Nanobody variants against an ACB domain-containing protein

The target was an ACB domain-containing protein from Ditrysia, with the sequence: MSLDEQFSKVSTSVRNWKTTPSNDENLALYSLYKQATIGDVNIAEPSGMVENAKFKAWSGRKGISQDDAKKQYIDLAEKLAPKYA

The starting nanobody, numbered sequentially rather than by an antibody scheme, was: EVQLVESGGGLVQPGGSLRLSCAASGFDDVWYYISWVRQAPGKGLEWIGRINDDGIARYNPSLKSLVTISRDNSKNTLYLQMNSLRAEDTATYYCARGDLIFARNPYGTDGLQYWGQGTTVTVSS

The predicted pose of the binder on its target:
Amino acid sequence: MSLDEQFSKVSTSVRNWKTTPSNDENLALYSLYKQATIGDVNIAEPSGMVENAKFKAWSGRKGISQDDAKKQYIDLAEKLAPKYA
Amino acid sequence: EVQLVESGGGLVQPGGSLRLSCAASGFDDVWYYISWVRQAPGKGLEWIGRINDDGIARYNPSLKSLVTISRDNSKNTLYLQMNSLRAEDTATYYCARGDLIFARNPYGTDGLQYWGQGTTVTVSS
């Protein structure tokens, strides 16, 4: 299974877990997902508490390559799956 | 901006079927879910089920045999198919969007932030 196929399968599974991770755990997954699919943050800092938290988490991944972000996403998801899947 | 518009409601006889539509727009990533929720007159909200961007649906176990949720991404439209309708299925039906990051329970109504105006279904002989 290629990195892209594994990332796609794992990211779908994470969004369908039976139990919701904490906000911090979800932001870690979200930020790696955005870095993996888009790369470095490419939007202006938004207003709004939720949107700003998402932006700051994504911004914190700046410089990580898309492939490395996919690997880190998969590793984090595997660590969390016993608790939330 | 997120926009949700339900349609397809109306009068249907007991035992009949009806398909509701939800025209949905304003999605900038996949970290959301869309739920169908209903509210019978004088009652609280009842979660029917949800669907993610990839078409995977989850259902309220008490309604699972009655309903099917699907989506057509080429039309940005979600559907609620209802079969074997009963008078107790009379309600206003909503589609609503939640954020997967901050949702406390993505299999309920508590985390739904954006709501359509609803479409009314009346099941009566």
């Amino acid at each position: 299974m290629s990195l892209d196929e594994q990332f796609s399968k794992v990211s779908t599974s994470v969004r369908n877990w039976k139990t919701t991770p904490s906000n911090d755990e979800n932001l870690a997954l979200y930020s790696l997902y955005k870095q993996a699919t888009i790369g470095d943050v490419n939007i202006a800092e938004p207003s709004g508490m939720v949107e700003n938290a998402k932006f700051k988490a994504w911004s914190g991944r700046k410089g990580i390559s898309q492939d490395d972000a996919k690997k880190q996403y998969i590793d984090l998801a595997e660590k969390l799956a016993p608790k939330y899947a | 901006e997120v926009q949700l518009v339900e349609s397809g409601g109306g009068l249907v006889q007991p035992g009949g079927s009806l398909r509701l539509s939800c025209a949905a727009s304003g999605f900038d990533d996949v970290w959301y879910y869309i739920s169908w929720v209903r509210q019978a007159p004088g009652k609280g909200l009842e979660w029917i089920g949800r669907i993610n961007d990839d078409g995977i649906a989850r259902y309220n176990p008490s309604l699972k045999s009655l309903v099917t949720i699907s989506r057509d991404n080429s039309k940005n439209t979600l559907y609620l198919q209802m079969n074997s309708l009963r008078a107790e299925d009379t309600a206003t039906y909503y589609c609503a969007r939640g954020d997967l990051i901050f949702a406390r329970n993505p299999y309920g109504t508590d985390g739904l932030q954006y709501w359509g105006q609803g479409t009314t279904v009346t099941v009566s002989s």

All structures and binding effects described here were computed, and none was measured.

The first variant was N52Y+I101N+A103Q+Y107W. Binder Asn52 in CDR2 had hydrogen-bonded to target Asn16 and the Arg15 backbone. In CDR3, Ile101 had rested against target Asn26, Leu27, Tyr30 and Lys54, while Ala103 and Tyr107 only grazed the surface. When modeled, the combination appeared to impair binding severely. It had no reliable placement on the target. Putting a polar side chain at Ile101's largely nonpolar contact was one plausible cause, though no mutation was isolated.

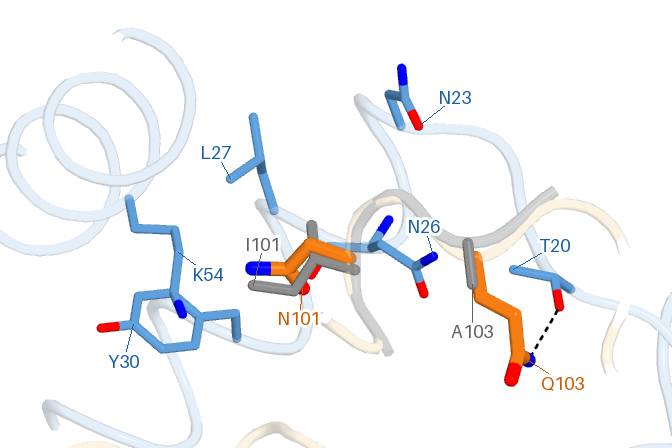
I101N and A103Q beside target Thr20, Asn23, Asn26, Leu27, Tyr30 and Lys54, with old side chains gray, new ones orange and target residues blue. Here and below, any dashes link polar atoms that lie close in one sampled model; the text counts only contacts that most of the models share.

D29E+R50I+N52T+F102T was also built on the starting design. Besides Asn52 and the peripheral Arg50, it replaced CDR1's Asp29, which had formed a salt bridge with target Lys34, and CDR3's Phe102, which had covered target Asn23, Leu27 and Val50. The variant behaved in prediction as a compromised binder. Its contacts were uncertain, but threonine probably could not cover the same surface as a phenyl ring.

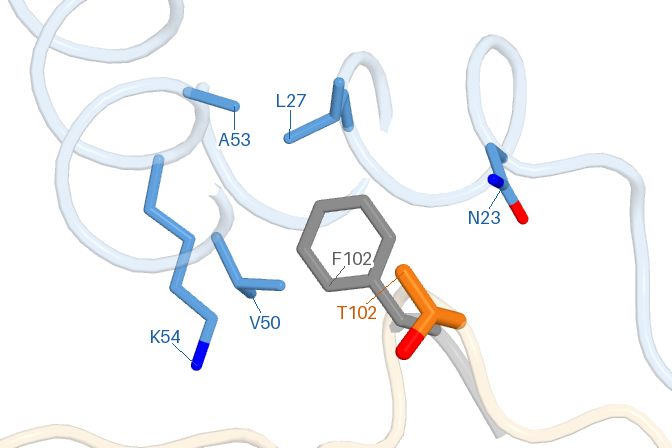
F102T with target Asn23, Leu27, Val50, Ala53 and Lys54.

R50D+D53Y altered CDR2, where Arg50 had brushed target Arg15 and Asn16, and Asp53 had formed a salt bridge with that arginine. The pair left predicted binding about unchanged and was not kept. Neither new residue made a stable contact, and binder Asn52 and Leu100 lost their contacts with target Arg15. Binder Asp54 took over the salt bridge, which may have compensated.

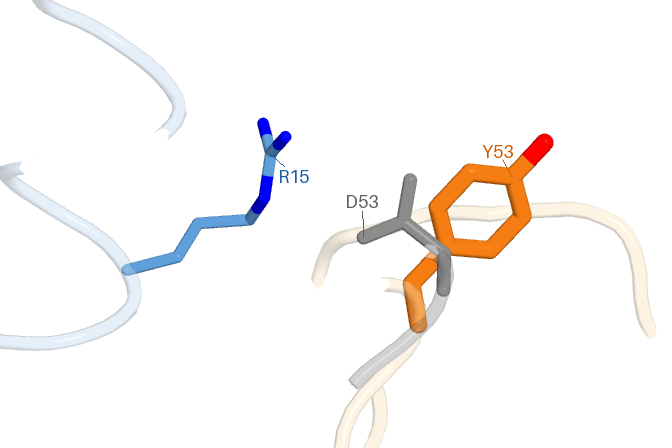
D53Y with target Arg15.

W31R+L100F+A103S+Y107F changed CDR1's Trp31, which had lain against target Leu29, Tyr30 and Tyr33, and CDR3's Leu100, which had leaned on target Arg15, along with two peripheral residues. It was flagged for a large predicted affinity loss. No dependable bound structure emerged. A charge in place of the tryptophan ring, or crowding at binder position 100, could have been responsible.

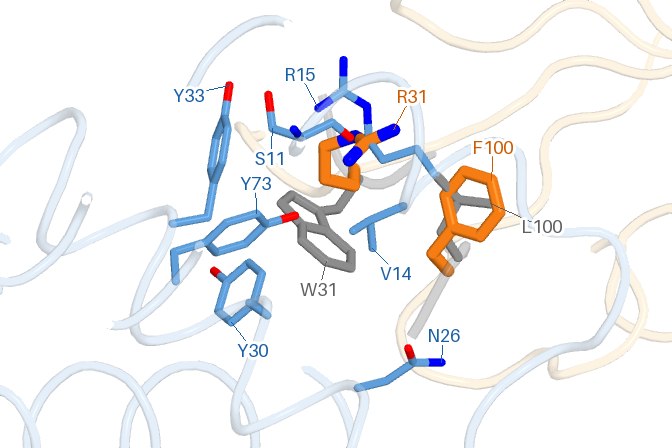
W31R and L100F, overlaid on the earlier design's pose, with target Ser11, Val14, Arg15, Asn26, Tyr30, Tyr33 and Tyr73.

V30Y enlarged a CDR1 valine that had sat against target Arg15 and Tyr33. In the model, this mutation appeared to impair binding. The new tyrosine's contacts could not be established, but its ring may have been too large for the space the valine occupied.

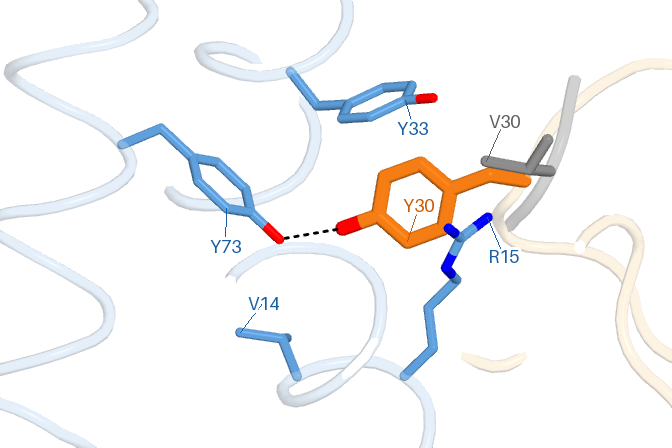
V30Y with target Val14, Arg15, Tyr33 and Tyr73.

D29S+N52L+D53N+F102P replaced the acids paired with target Lys34 and Arg15, the asparagine bonded to target Asn16, and the ring over target Leu27 and Val50. The variant was predicted to be a much poorer binder and could not be positioned with confidence. Removing charge pairs, hydrogen bonds and nonpolar surface together probably left too little to hold it, although their shares were unknown.

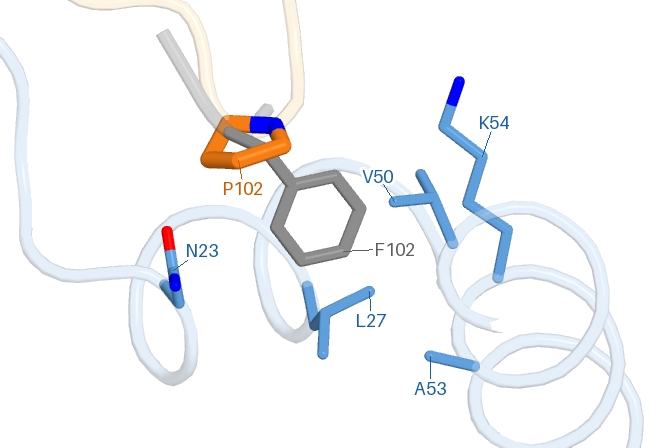
F102P with target Asn23, Leu27, Val50, Ala53 and Lys54.

V30P put proline in place of the valine next to target Arg15 and Tyr33. It strengthened predicted binding, and this variant became the working design. Proline touched the same residues, so the contacts did not explain the gain. Its compact ring restricts the backbone and may have held CDR1 in a shape suited to the target.

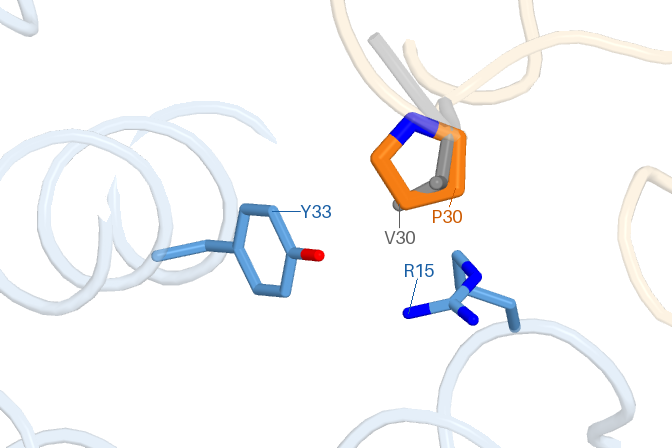
V30P with target Arg15 and Tyr33.

I56V shortened a CDR2 residue that only skimmed target Asn16 in the working design. The prediction marked it as roughly neutral for affinity, and it was not adopted at this step. Valine settled against Asn16, suggesting that isoleucine's extra carbon mattered little at this edge of the site.

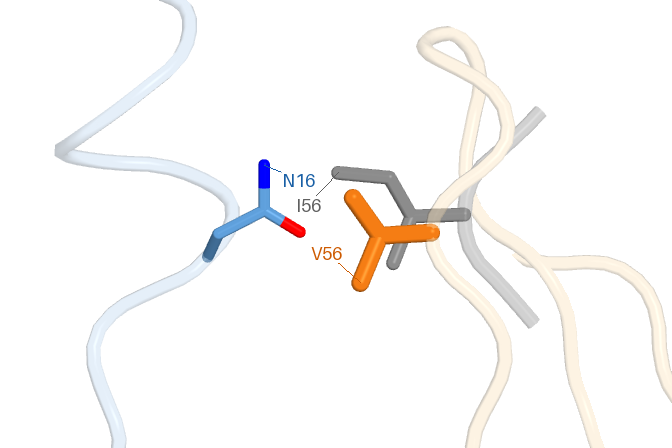
I56V with target Asn16.

L100V changed the leucine whose side chain had met target Arg15 and whose backbone had hydrogen-bonded to target Asn26. Modeled alone, it appeared to impair binding greatly, and no trustworthy complex resulted. Valine is shorter and branches nearer the backbone, so it may have fallen short of the arginine or distorted CDR3.

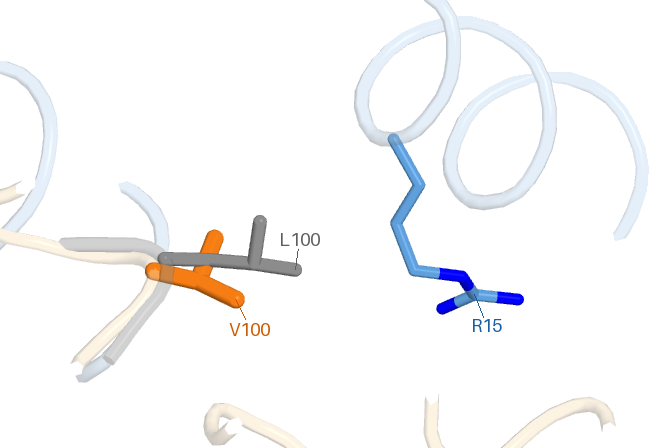
L100V with target Arg15.

F102L exchanged the ring lying on target Asn23, Leu27 and Val50 for an aliphatic side chain. The variant behaved as a weaker binder in the calculations. Leucine reached the same residues, although binder Asp29 no longer pressed against target Lys34. The broader, flatter phenylalanine probably covered this patch more fully.

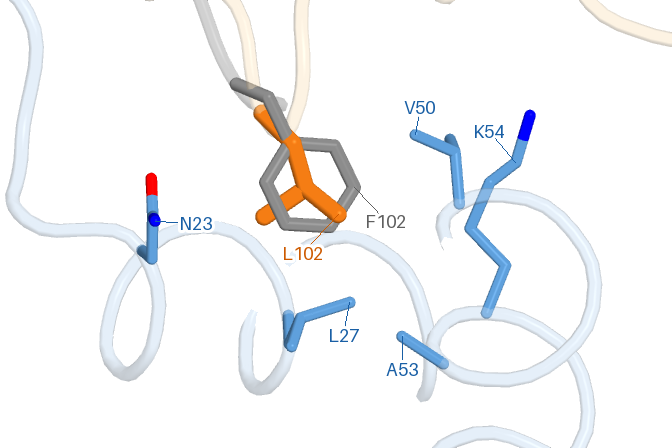
F102L with target Asn23, Leu27, Val50, Ala53 and Lys54.

D29F replaced the aspartate that had lain against target Lys34 in a salt bridge. It sharply weakened predicted binding and left the bound arrangement uncertain. A bulky, uncharged ring presumably could not stand in for a carboxylate beside the lysine's positive charge.

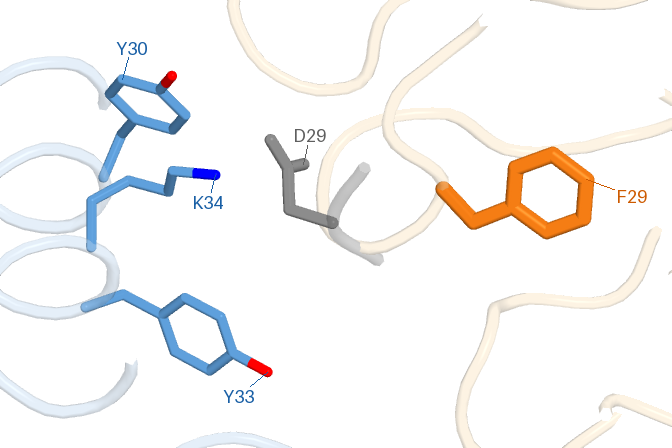
D29F with target Tyr30, Tyr33 and Lys34.

W31Y+I56V+I101V+A103D involved all three loops. In the working design, Trp31 had contacted target Arg15, Leu29, Tyr30, Tyr33 and Tyr73, and Ile101 had contacted target Asn26, Leu27, Tyr30 and Lys54. Ile56 and Ala103 had grazed target Asn16 and Thr20, respectively. The set was flagged for a predicted affinity gain and became the working design.

Binder Tyr31 gave up target Leu29 but stayed against Arg15, Tyr30 and Tyr33 and formed a hydrogen bond to Tyr73. Val101 lost target Lys54 while retaining its other contacts, including a backbone hydrogen bond to Asn26. Val56 rested on target Asn16, Asp103 remained peripheral, and Phe102 extended to target Ala53. Adding a hydrogen bond while preserving aromatic packing was a plausible source of the gain, but no single mutation could be credited.

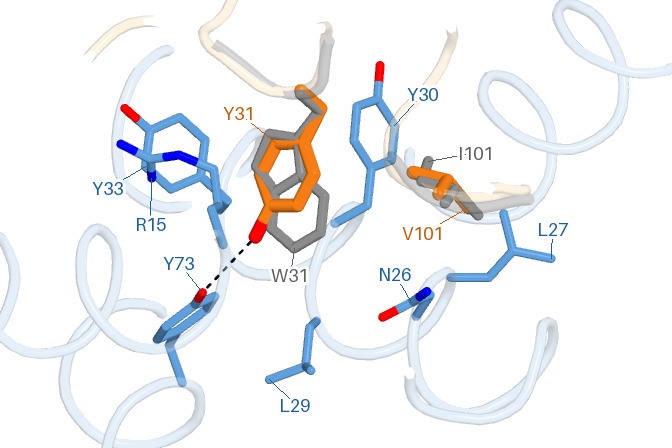
W31Y and I101V with target Arg15, Asn26, Leu27, Leu29, Tyr30, Tyr33 and Tyr73.

D53A+T109P changed the aspartate paired with target Arg15 and a CDR3 threonine that had no lasting target contact. The modeled pair appeared to enhance binding and was carried into the working design. Neither new residue consistently touched the target. Binder Asp54 again picked up the Arg15 salt bridge, while Leu100 lost its backbone bond to target Asn26. These contacts did not account for the gain, though proline may have stiffened CDR3.

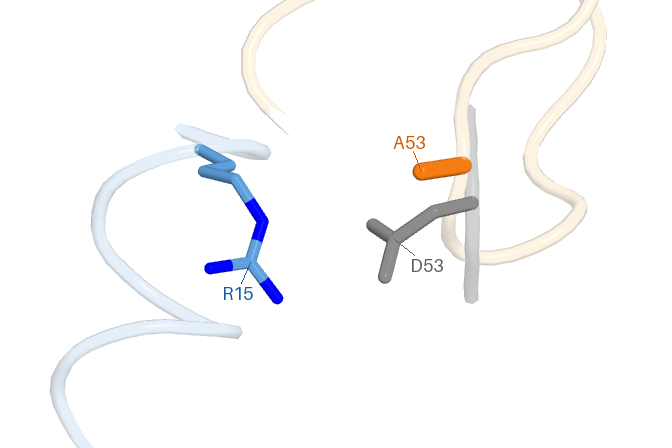
D53A with target Arg15.

D99Y+D103L removed two CDR3 acids. Asp99 had sat against target Val50 and formed a salt bridge with Lys54, whereas Asp103 had hardly reached target Thr20. The variant was computed to be a severely compromised binder, with no credible placement. Losing the charge partner of Lys54 seemed the likelier cause, but the mutations were not tested separately.

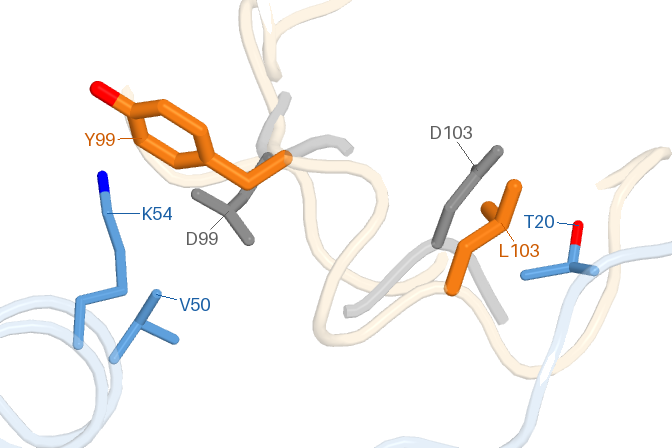
D99Y and D103L with target Thr20, Val50 and Lys54.

Y114R replaced a tyrosine at the end of CDR3 that had hydrogen-bonded to target Glu51. It weakened predicted binding. Despite its complementary charge, arginine found no stable partner on the target. Binder Phe102 shifted from target Ala53 to Lys54, and Asp29 lost its packing against target Lys34. The rigid tyrosine may have presented its donor to Glu51 better than a flexible arginine could.

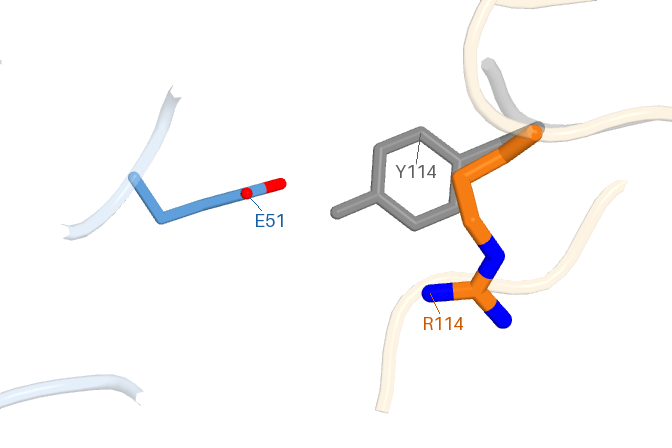
Y114R with target Glu51.

D29S, now tried alone, changed an aspartate that hydrogen-bonded to target Tyr30 as well as pairing with Lys34. The calculation flagged a large affinity loss. Serine made only glancing contact with both residues, and binder Phe102 lost target Ala53. A new backbone hydrogen bond from binder Asp28 to target Lys34 was evidently no substitute, suggesting that position 29 needed charge and reach beyond simple polarity.

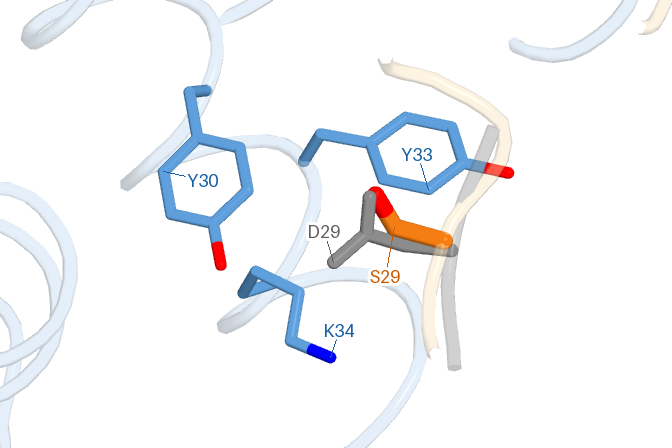
D29S with target Tyr30, Tyr33 and Lys34.

P30D+F102L altered the proline against target Arg15 and Tyr33 and the ring against target Asn23, Leu27, Val50 and Ala53. Modeled together, the mutations appeared to impair binding heavily. Asp30 kept target Arg15 without forming a salt bridge and lost Tyr33, while Leu102 lost target Ala53. F102L had already been unfavorable in an earlier working design, and a charge at the proline's nonpolar contact probably added to the cost.

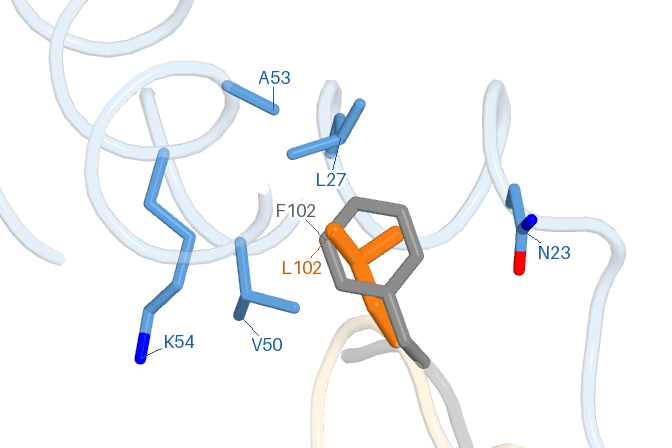
F102L with target Asn23, Leu27, Val50, Ala53 and Lys54.

P30R+Y31L+R58L+Y114K replaced both CDR1 residues resting on target Arg15 and Tyr33, a CDR2 arginine that brushed target Trp17, and the tyrosine bonded to target Glu51. The variant behaved as a far weaker binder in prediction, and its position on the target was unresolved. Possible causes included repulsion between the new Arg30 and target Arg15, and removal of the hydroxyls that had reached target Tyr73 and Glu51.

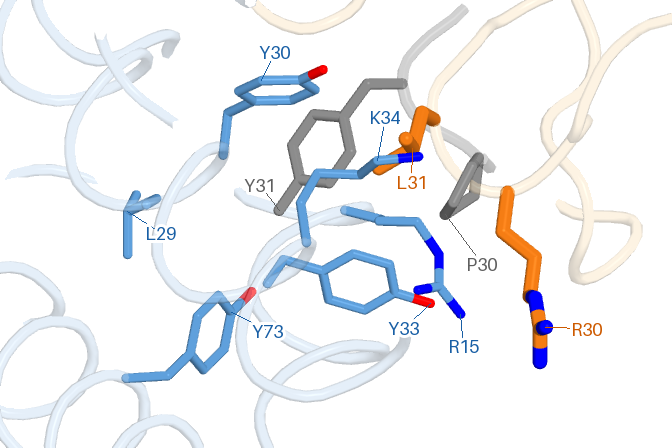
Y31L and P30R with target Arg15, Leu29, Tyr30, Tyr33, Lys34 and Tyr73.

F102G removed the side chain spanning target Asn23, Leu27, Val50 and Ala53. It greatly weakened predicted binding. Glycine retained only faint contact with Asn23 and Val50. Binder Leu100 left target Arg15 and took over the backbone bond to Asn26 from Val101, which now touched target Lys54. The uncovered patch and a more flexible loop probably both contributed.

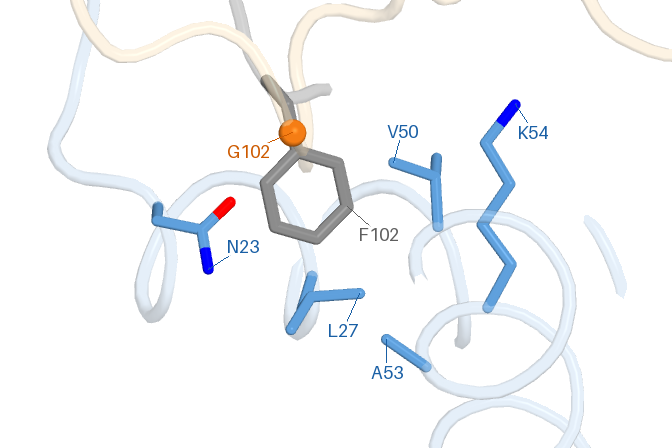
F102G with target Asn23, Leu27, Val50, Ala53 and Lys54.

The best design overall carried V30P+W31Y+D53A+I56V+I101V+A103D+T109P. It was predicted to bind far better than the starting nanobody, with a confidently modeled interface. Its sequence was: EVQLVESGGGLVQPGGSLRLSCAASGFDDPYYYISWVRQAPGKGLEWIGRINADGVARYNPSLKSLVTISRDNSKNTLYLQMNSLRAEDTATYYCARGDLVFDRNPYGPDGLQYWGQGTTVTVSS

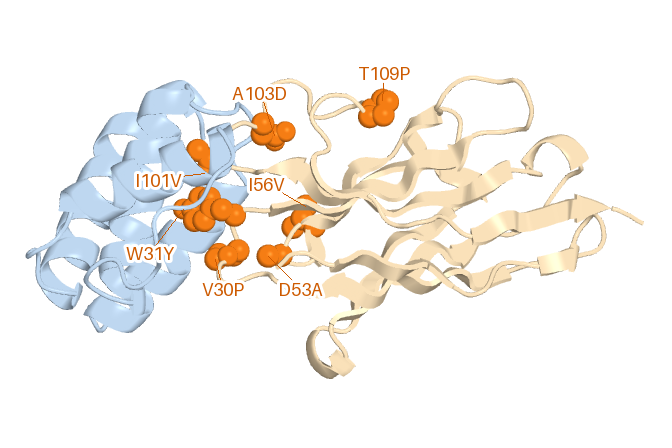
The whole final complex, with the target pale blue, the binder pale orange and side chains that differ from the start as orange spheres.

The predictions favored a binder that combined close nonpolar packing with acids facing the target's basic residues. In CDR1, this meant aspartate at 29 for target Lys34, a compact proline at 30 against target Arg15 and Tyr33, and an aromatic residue at 31, where tyrosine could also bond to target Tyr73. In CDR2, Asn52 bonded to target Asn16, and an acid at either 53 or 54 could pair with target Arg15. Binder position 56 accepted isoleucine or valine.

In CDR3, the predictions favored leucine at 100 against target Arg15, valine or isoleucine at 101 against target Asn26, Leu27 and Tyr30, phenylalanine at 102 over the patch around target Leu27 and Val50, and tyrosine at 114 for target Glu51. Binder Asp99 opposite target Lys54 also seemed worth retaining, though the evidence came from a double mutation. The changes to avoid, according to the models, were neutral residues at binder position 29, bulk or charge at 30, smaller side chains at 100 or 102, and a basic residue at 114.